# Reading a minibinder's interface with a bacterial cupin

The target is a bacterial cupin type-2 domain-containing protein, and the binder is an 86-residue minibinder.

Target sequence: MEAAVPESRAQEVPAWLHFEIDDVREDRAEHGRPWQEFIRVPDLFTGLYEIPAGGEDRQSPHDADEVYHVLSGRATAVVEGDRIEVGPGSVLFVAKGREHRFVDITEDLSVLVFFATARDERDGG

Starting design: QSFDEILRELSPKNSKQPFGYAVFHFSDYPDPRAPAIVAITNKKTGRITLQLFESAKKVVGVYDDLTYEEWKEKVREFLKKYGFIR

Folding the sequences together gives this model.
Amino acid sequence: MEAAVPESRAQEVPAWLHFEIDDVREDRAEHGRPWQEFIRVPDLFTGLYEIPAGGEDRQSPHDADEVYHVLSGRATAVVEGDRIEVGPGSVLFVAKGREHRFVDITEDLSVLVFFATARDERDGG
Amino acid sequence: QSFDEILRELSPKNSKQPFGYAVFHFSDYPDPRAPAIVAITNKKTGRITLQLFESAKKVVGVYDDLTYEEWKEKVREFLKKYGFIR
Repeated sequence: MEAAVPESRAQEVPAWLHFEIDDVREDRAEHGRPWQEFIRVPDLFTGLYEIPAGGEDRQSPHDADEVYHVLSGRATAVVEGDRIEVGPGSVLFVAKGREHRFVDITEDLSVLVFFATARDERDGG
Repeated sequence: QSFDEILRELSPKNSKQPFGYAVFHFSDYPDPRAPAIVAITNKKTGRITLQLFESAKKVVGVYDDLTYEEWKEKVREFLKKYGFIR
């Protein structure tokens, strides 16, 4: 019986993944949680984040760059004190470490969120 | 969250690919520091690849070709280690 030593094996990544957002939304609703992650690979993860009108966004600053794509709803994004009105079709980039949250959510908010989690390349390669 | 509930969330749903794919994460919010589990099922063999994340940037386990029983046990060990089940 060989001893399995967890080595620096490259994380296996499927060649492709395909989802329909309506299916992801159904999964989120079944779990009852506002955040439904549905893709996670070494350099990227993404999920669906939904907050009802009048709801509260209680995020903390993240250690990864992120992009929001608003699918539906209306809110104000506050990034380091700057206010940005967002609605369907809005795309917002937030650099790592920056304080941000959605406030004044006036219509049920549905947002795709993408995080870049690539490891730093020390030699620029 | 019970073990059975987590296993249900890890069962592939709405998969449009030739393999099963499921992610379970441990935060109500977008959070790259939160732990997560990825399960990938070979539809021909029923064997499962399991990937265990302490955080988005820290993989703490990768197990290929697990049987269903082996997969369950690895998931249980991870959940107990991080205090998500008793």

All structures and outcomes here come from computation, with nothing measured at the bench.

The starting design lays its first strand across the target, with F19, Y21 and V23 covering a surface that includes target P14, L17, F38 and I39. The following loop brings binder P30 and P32 against an aromatic patch of target W35, F45, Y49 and F115. Polar contacts accompany this packing: binder E9 pairs with target R33, and binder Q17 hydrogen-bonds to the target backbone. Each step is judged against the reference, the best design up to that point, and all substitutions are in the binder.

## Step 1: A22R and Y63L

With A22R and Y63L, the design ranks higher. On the first strand, alanine made no lasting contact, whereas arginine reaches target D27 and forms a salt bridge. Position 63, on the fourth strand, does not engage the target with either side chain. The new charge pair is a plausible explanation, but this step cannot separate the substitutions. Both enter the reference.

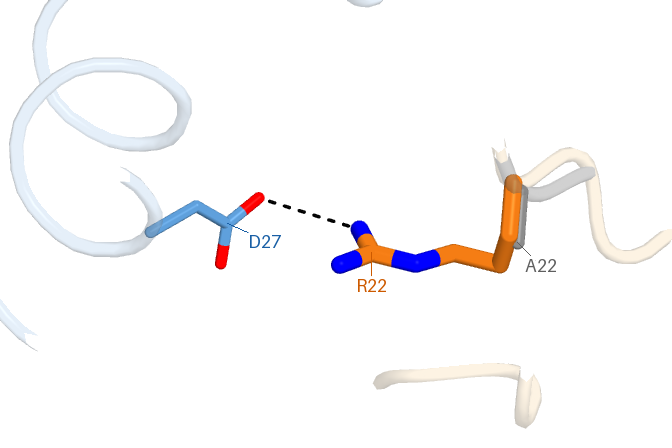
A22R beside target D27, with the old side chain gray, the new one orange and the target blue. Each close-up shows one of several predicted models, with close polar atoms joined by dashes; the text follows the consensus of the predictions, so the two can differ.

## Step 2: K13R and H25Y

K13R with H25Y gives a much poorer predicted binder, and neither is kept. Loop residue K13 bridged target D27 and E30, while arginine holds only D27. On the first strand, tyrosine spreads over target R33 and W35 through E37, but binder Y29 and P30 each lose some packing. The larger ring may displace their loop, though either substitution could be responsible.

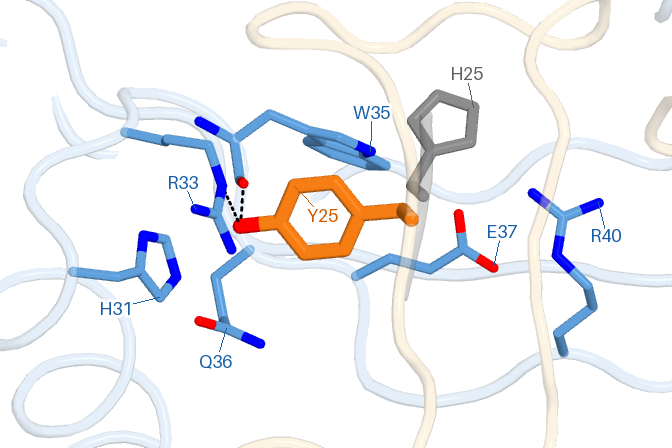
H25Y among target R33, W35, Q36 and E37.

## Step 3: K57R

K57R leaves predicted binding essentially unchanged. This loop residue retains its hydrogen bond to the backbone of target D63, adding a salt bridge there and a bond to the backbone of target T117. Packing lost at binder V23, D28 and Y29 may offset the additions. The reference keeps lysine.

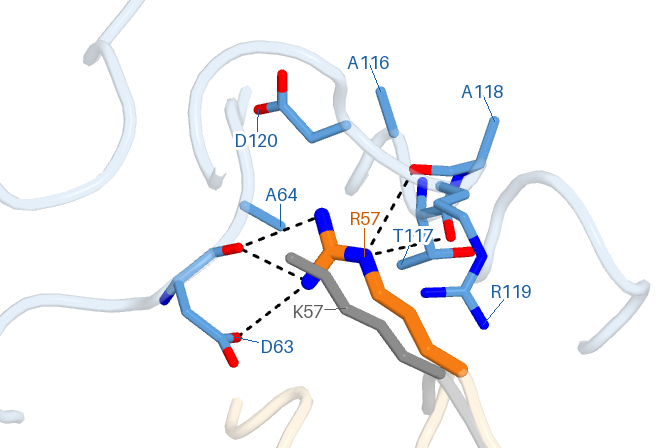
K57R near target D63 and T117.

## Step 4: P32L

Predicted binding is improved by P32L. Proline already rested against target F45, H62 and F115; leucine preserves those contacts and extends to D63 and A64. A longer, more adaptable hydrophobic side chain probably fills this partly aromatic site more fully. L32 joins the reference.

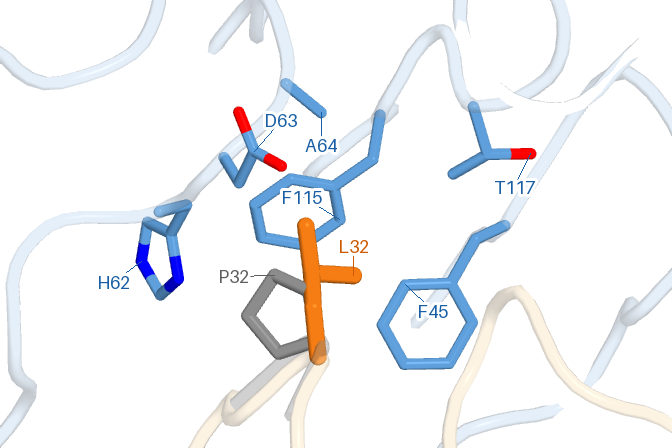
P32L with target F45, H62, D63, A64 and F115.

## Step 5: Q17W and T49V

The variant carrying Q17W and T49V ranks far lower and is dropped. Loop residue Q17 lay against target L17 and hydrogen-bonded to the backbone of H18, while binder T49, on the third strand, only grazed target E12. The variant cannot be placed reliably on the target, so its contacts are unknown. Replacing a slender amide with a bulky indole is a reasonable suspect, but it is not tested alone.

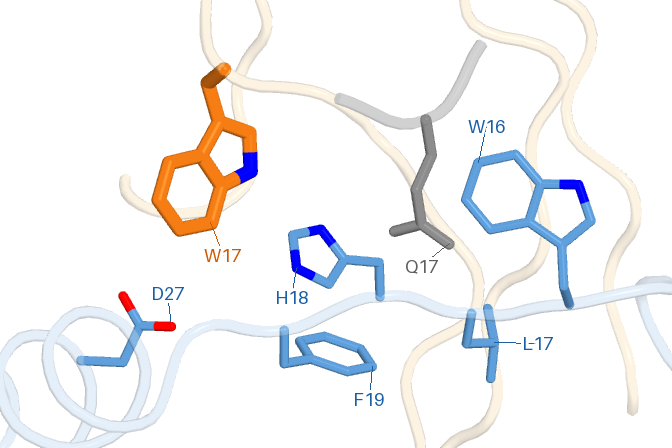
Q17W, overlaid on the earlier pose, near target W16, L17 and H18.

## Step 6: L63Y

Restoring tyrosine with L63Y makes little difference to the ranking. Neither residue makes a persistent target contact. This suggests that A22R supplied the gain in step 1, although the background now includes L32. The reference retains L63.

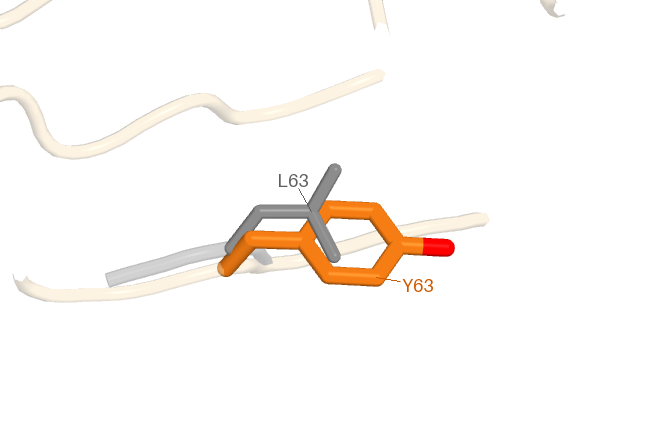
L63Y, with no target residue near enough to draw.

## Step 7: V38Y and A56V

Together, V38Y and A56V rank about level with the reference. On the second strand, tyrosine keeps valine's contact with target R40, reaches I39 and hydrogen-bonds to E37. The new loop valine meets target R40, F45 and T117, where alanine only brushed R40. However, binder E9, V23 and Y29 lose some packing, so the added bulk may simply redistribute contact. Neither is adopted.

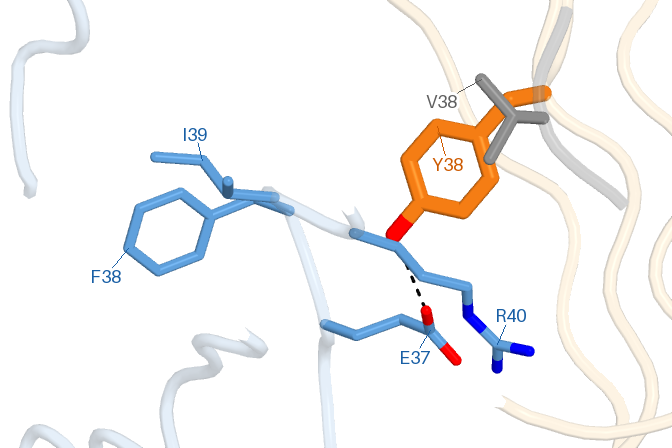
V38Y alongside target E37, F38, I39 and R40.

## Step 8: K57R

Tried again with L32 present, K57R is neither a better nor a poorer predicted binder. Lysine now makes the salt bridge to target D63 itself. Arginine adds a bond to the backbone of target T117 and exchanges contact with E121 for R119, to no evident advantage. Lysine stays.

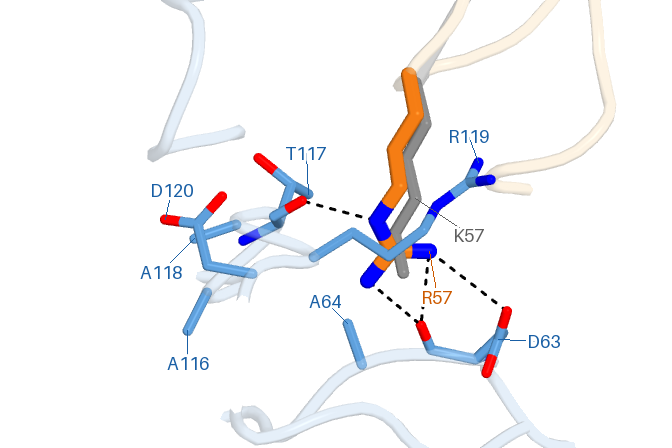
K57R with target D63, T117 and R119.

## Step 9: Q1E and Q17N

Q1E with Q17N reduces predicted binding, and the reference stands. At the amino terminus, glutamate loses glutamine's hydrogen bond to target R33, despite its complementary charge. Asparagine preserves the contacts with target L17 and H18, but salt bridges from binder E9 to target R33 and from binder K13 to target D27 disappear. The shorter amide may tug on its loop, or the cost may lie at the terminus.

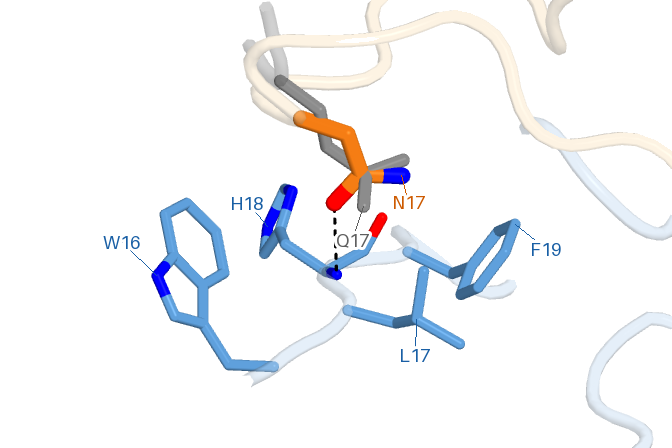
Q17N beside target L17 and H18.

## Step 10: Q1E and K74L

The combination of Q1E and K74L ranks lower and is set aside. The terminal hydrogen bond to target R33 is again missing. On the second helix, leucine cannot replace lysine's salt bridge to target E2 and merely skims M1. Q1E is common to this step and the previous one, which casts suspicion on it without isolating it.

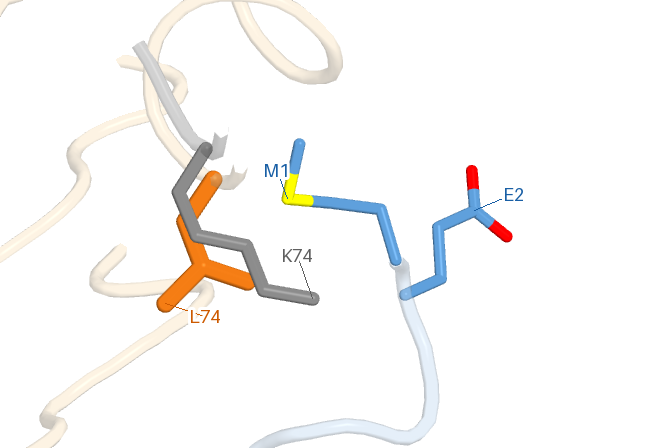
K74L near target M1 and E2.

## Step 11: Y29S

Y29S makes a poorer predicted binder. Tyrosine lay against target P34 and R58, whereas serine touches Y49. Neighboring binder D28 also loses its salt bridge to target R33 and its backbone pairing with W35. The ring therefore seems to help position the loop as well as cover surface, and it remains in the reference.

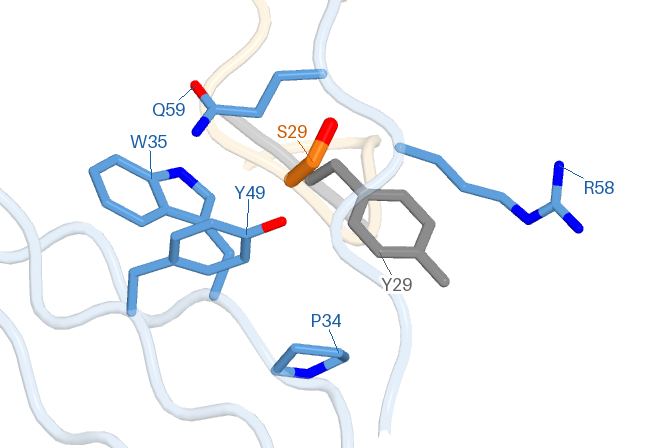
Y29S among target P34, W35, Y49 and R58.

## Step 12: Y21N and S27Q

Predicted binding is greatly reduced with Y21N and S27Q, so both are discarded. Tyrosine spanned target P14, L17 and I39 and hydrogen-bonded to the backbone of R40; asparagine retains only L17. The binder shifts, and its P18 and F19 lose their packing. Loop position 27 is marginal to the interface before and after, making the lost aromatic ring the likelier, though unproven, cause.

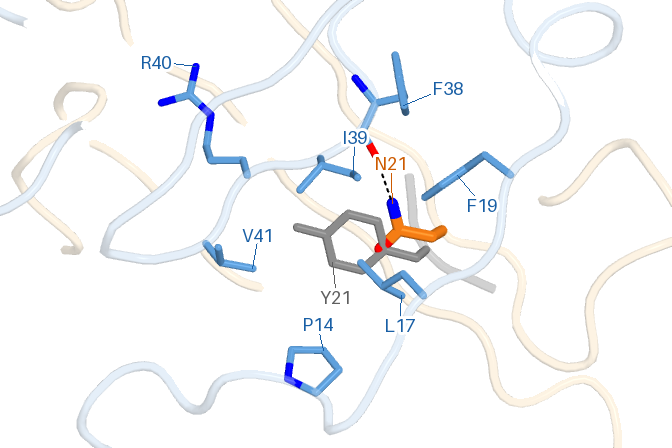
Y21N with target P14, L17, I39 and R40.

## Step 13: Q17I

On its own, Q17I ranks far lower. Isoleucine's side chain cannot hydrogen-bond to the backbone of target H18, and it leaves target L17 for F19. The binder settles differently, with E9 and K13 losing their salt bridges. Glutamine, which is retained, appears to hold this loop in register, a reading consistent with steps 5 and 9.

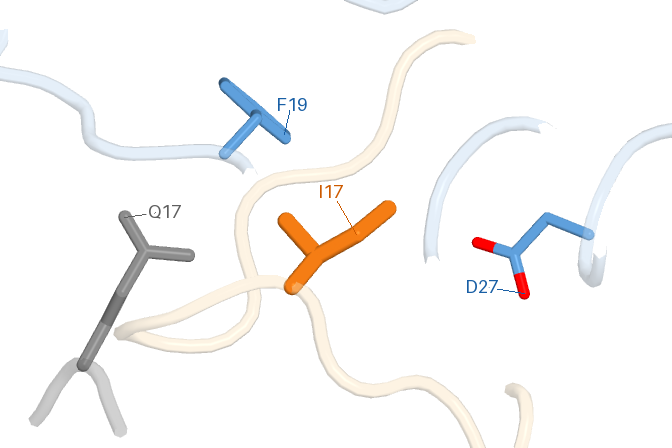
Q17I near target F19 and D27, with the old binder overlaid on the new pose.

## Step 14: Q51K

Q51K lowers the ranking. From the third strand, glutamine hydrogen-bonded to target Q11 and the backbone of E12. Lysine finds no stable partner, even with that glutamate nearby. The site probably suits an amide, which can both donate and accept hydrogen bonds, and Q51 stays.

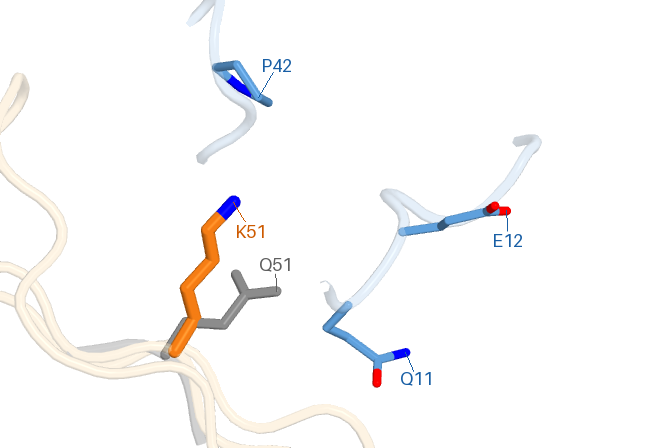
Q51K beside target Q11, E12 and P42.

## Step 15: E9P

E9P yields a far poorer predicted binder and is not carried forward. Glutamate rested on target H31 and paired with R33; proline does neither. Lacking a backbone amide hydrogen, proline may also distort the first helix, which would fit binder K13 losing its salt bridges to target D27 and E30.

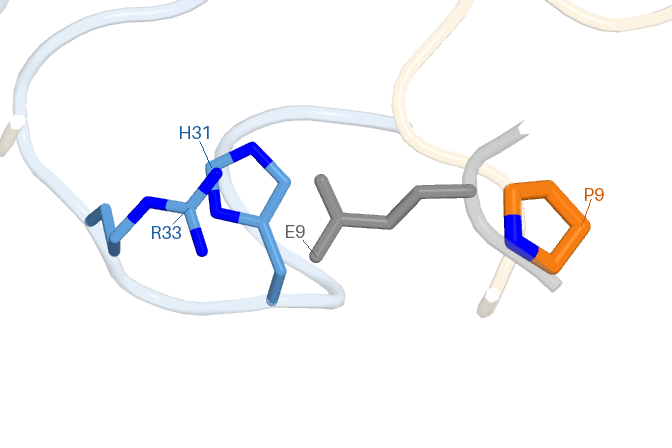
E9P with target H31 and R33.

## Step 16: K57N

With K57N, predicted binding is about the same. Asparagine gives up lysine's bonds to target D63 and its contact with E121, scarcely reaching T117. Since arginine also made little difference, these contacts probably contribute little. The reference is unchanged.

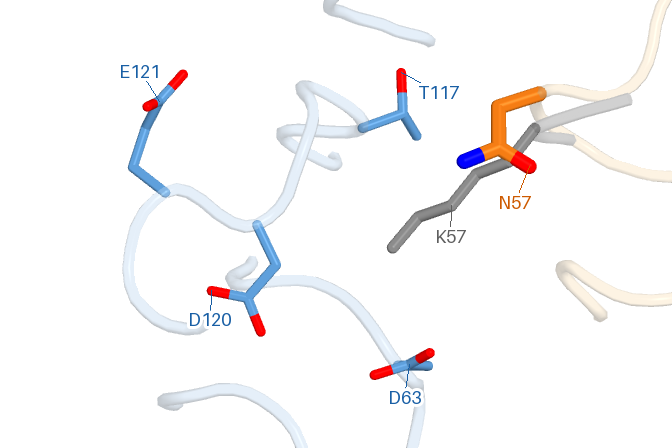
K57N near target D63, T117 and E121.

## The resulting design

The best design is the reference established in step 4. It carries A22R, P32L and Y63L, ranks higher than the start and has a confidently predicted interface.

Final sequence: QSFDEILRELSPKNSKQPFGYRVFHFSDYPDLRAPAIVAITNKKTGRITLQLFESAKKVVGVLDDLTYEEWKEKVREFLKKYGFIR

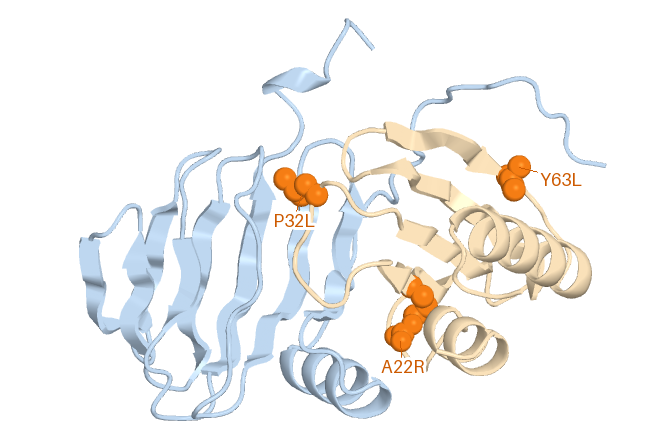
The final complex, with the target pale blue, the binder pale orange and the side chains from A22R, P32L and Y63L as orange spheres.

## What this target wants

The predictions favor hydrophobic packing in two regions. Binder F19 and Y21 present aromatic rings to target P14 and L17. In the following loop, binder Y29 covers target P34 and R58, while P30 and a leucine at 32 occupy the aromatic patch around target F115.

Around these, they favor well-placed polar groups: glutamines at binder 17 and 51 for the target backbone, glutamate at 9 for target R33, and probably arginine at 22 alongside K13 for the acidic patch at target D27 and E30.

They disfavor proline at binder 9, isoleucine at 17, serine at 29 and lysine at 51. Paired substitutions also caution, less directly, against shrinking Y21, enlarging H25 or making position 1 acidic. Positions 57 and 63 tolerate the residues tried, and the combined enlargement of 38 and 56 shows that extra local contact need not improve predicted binding.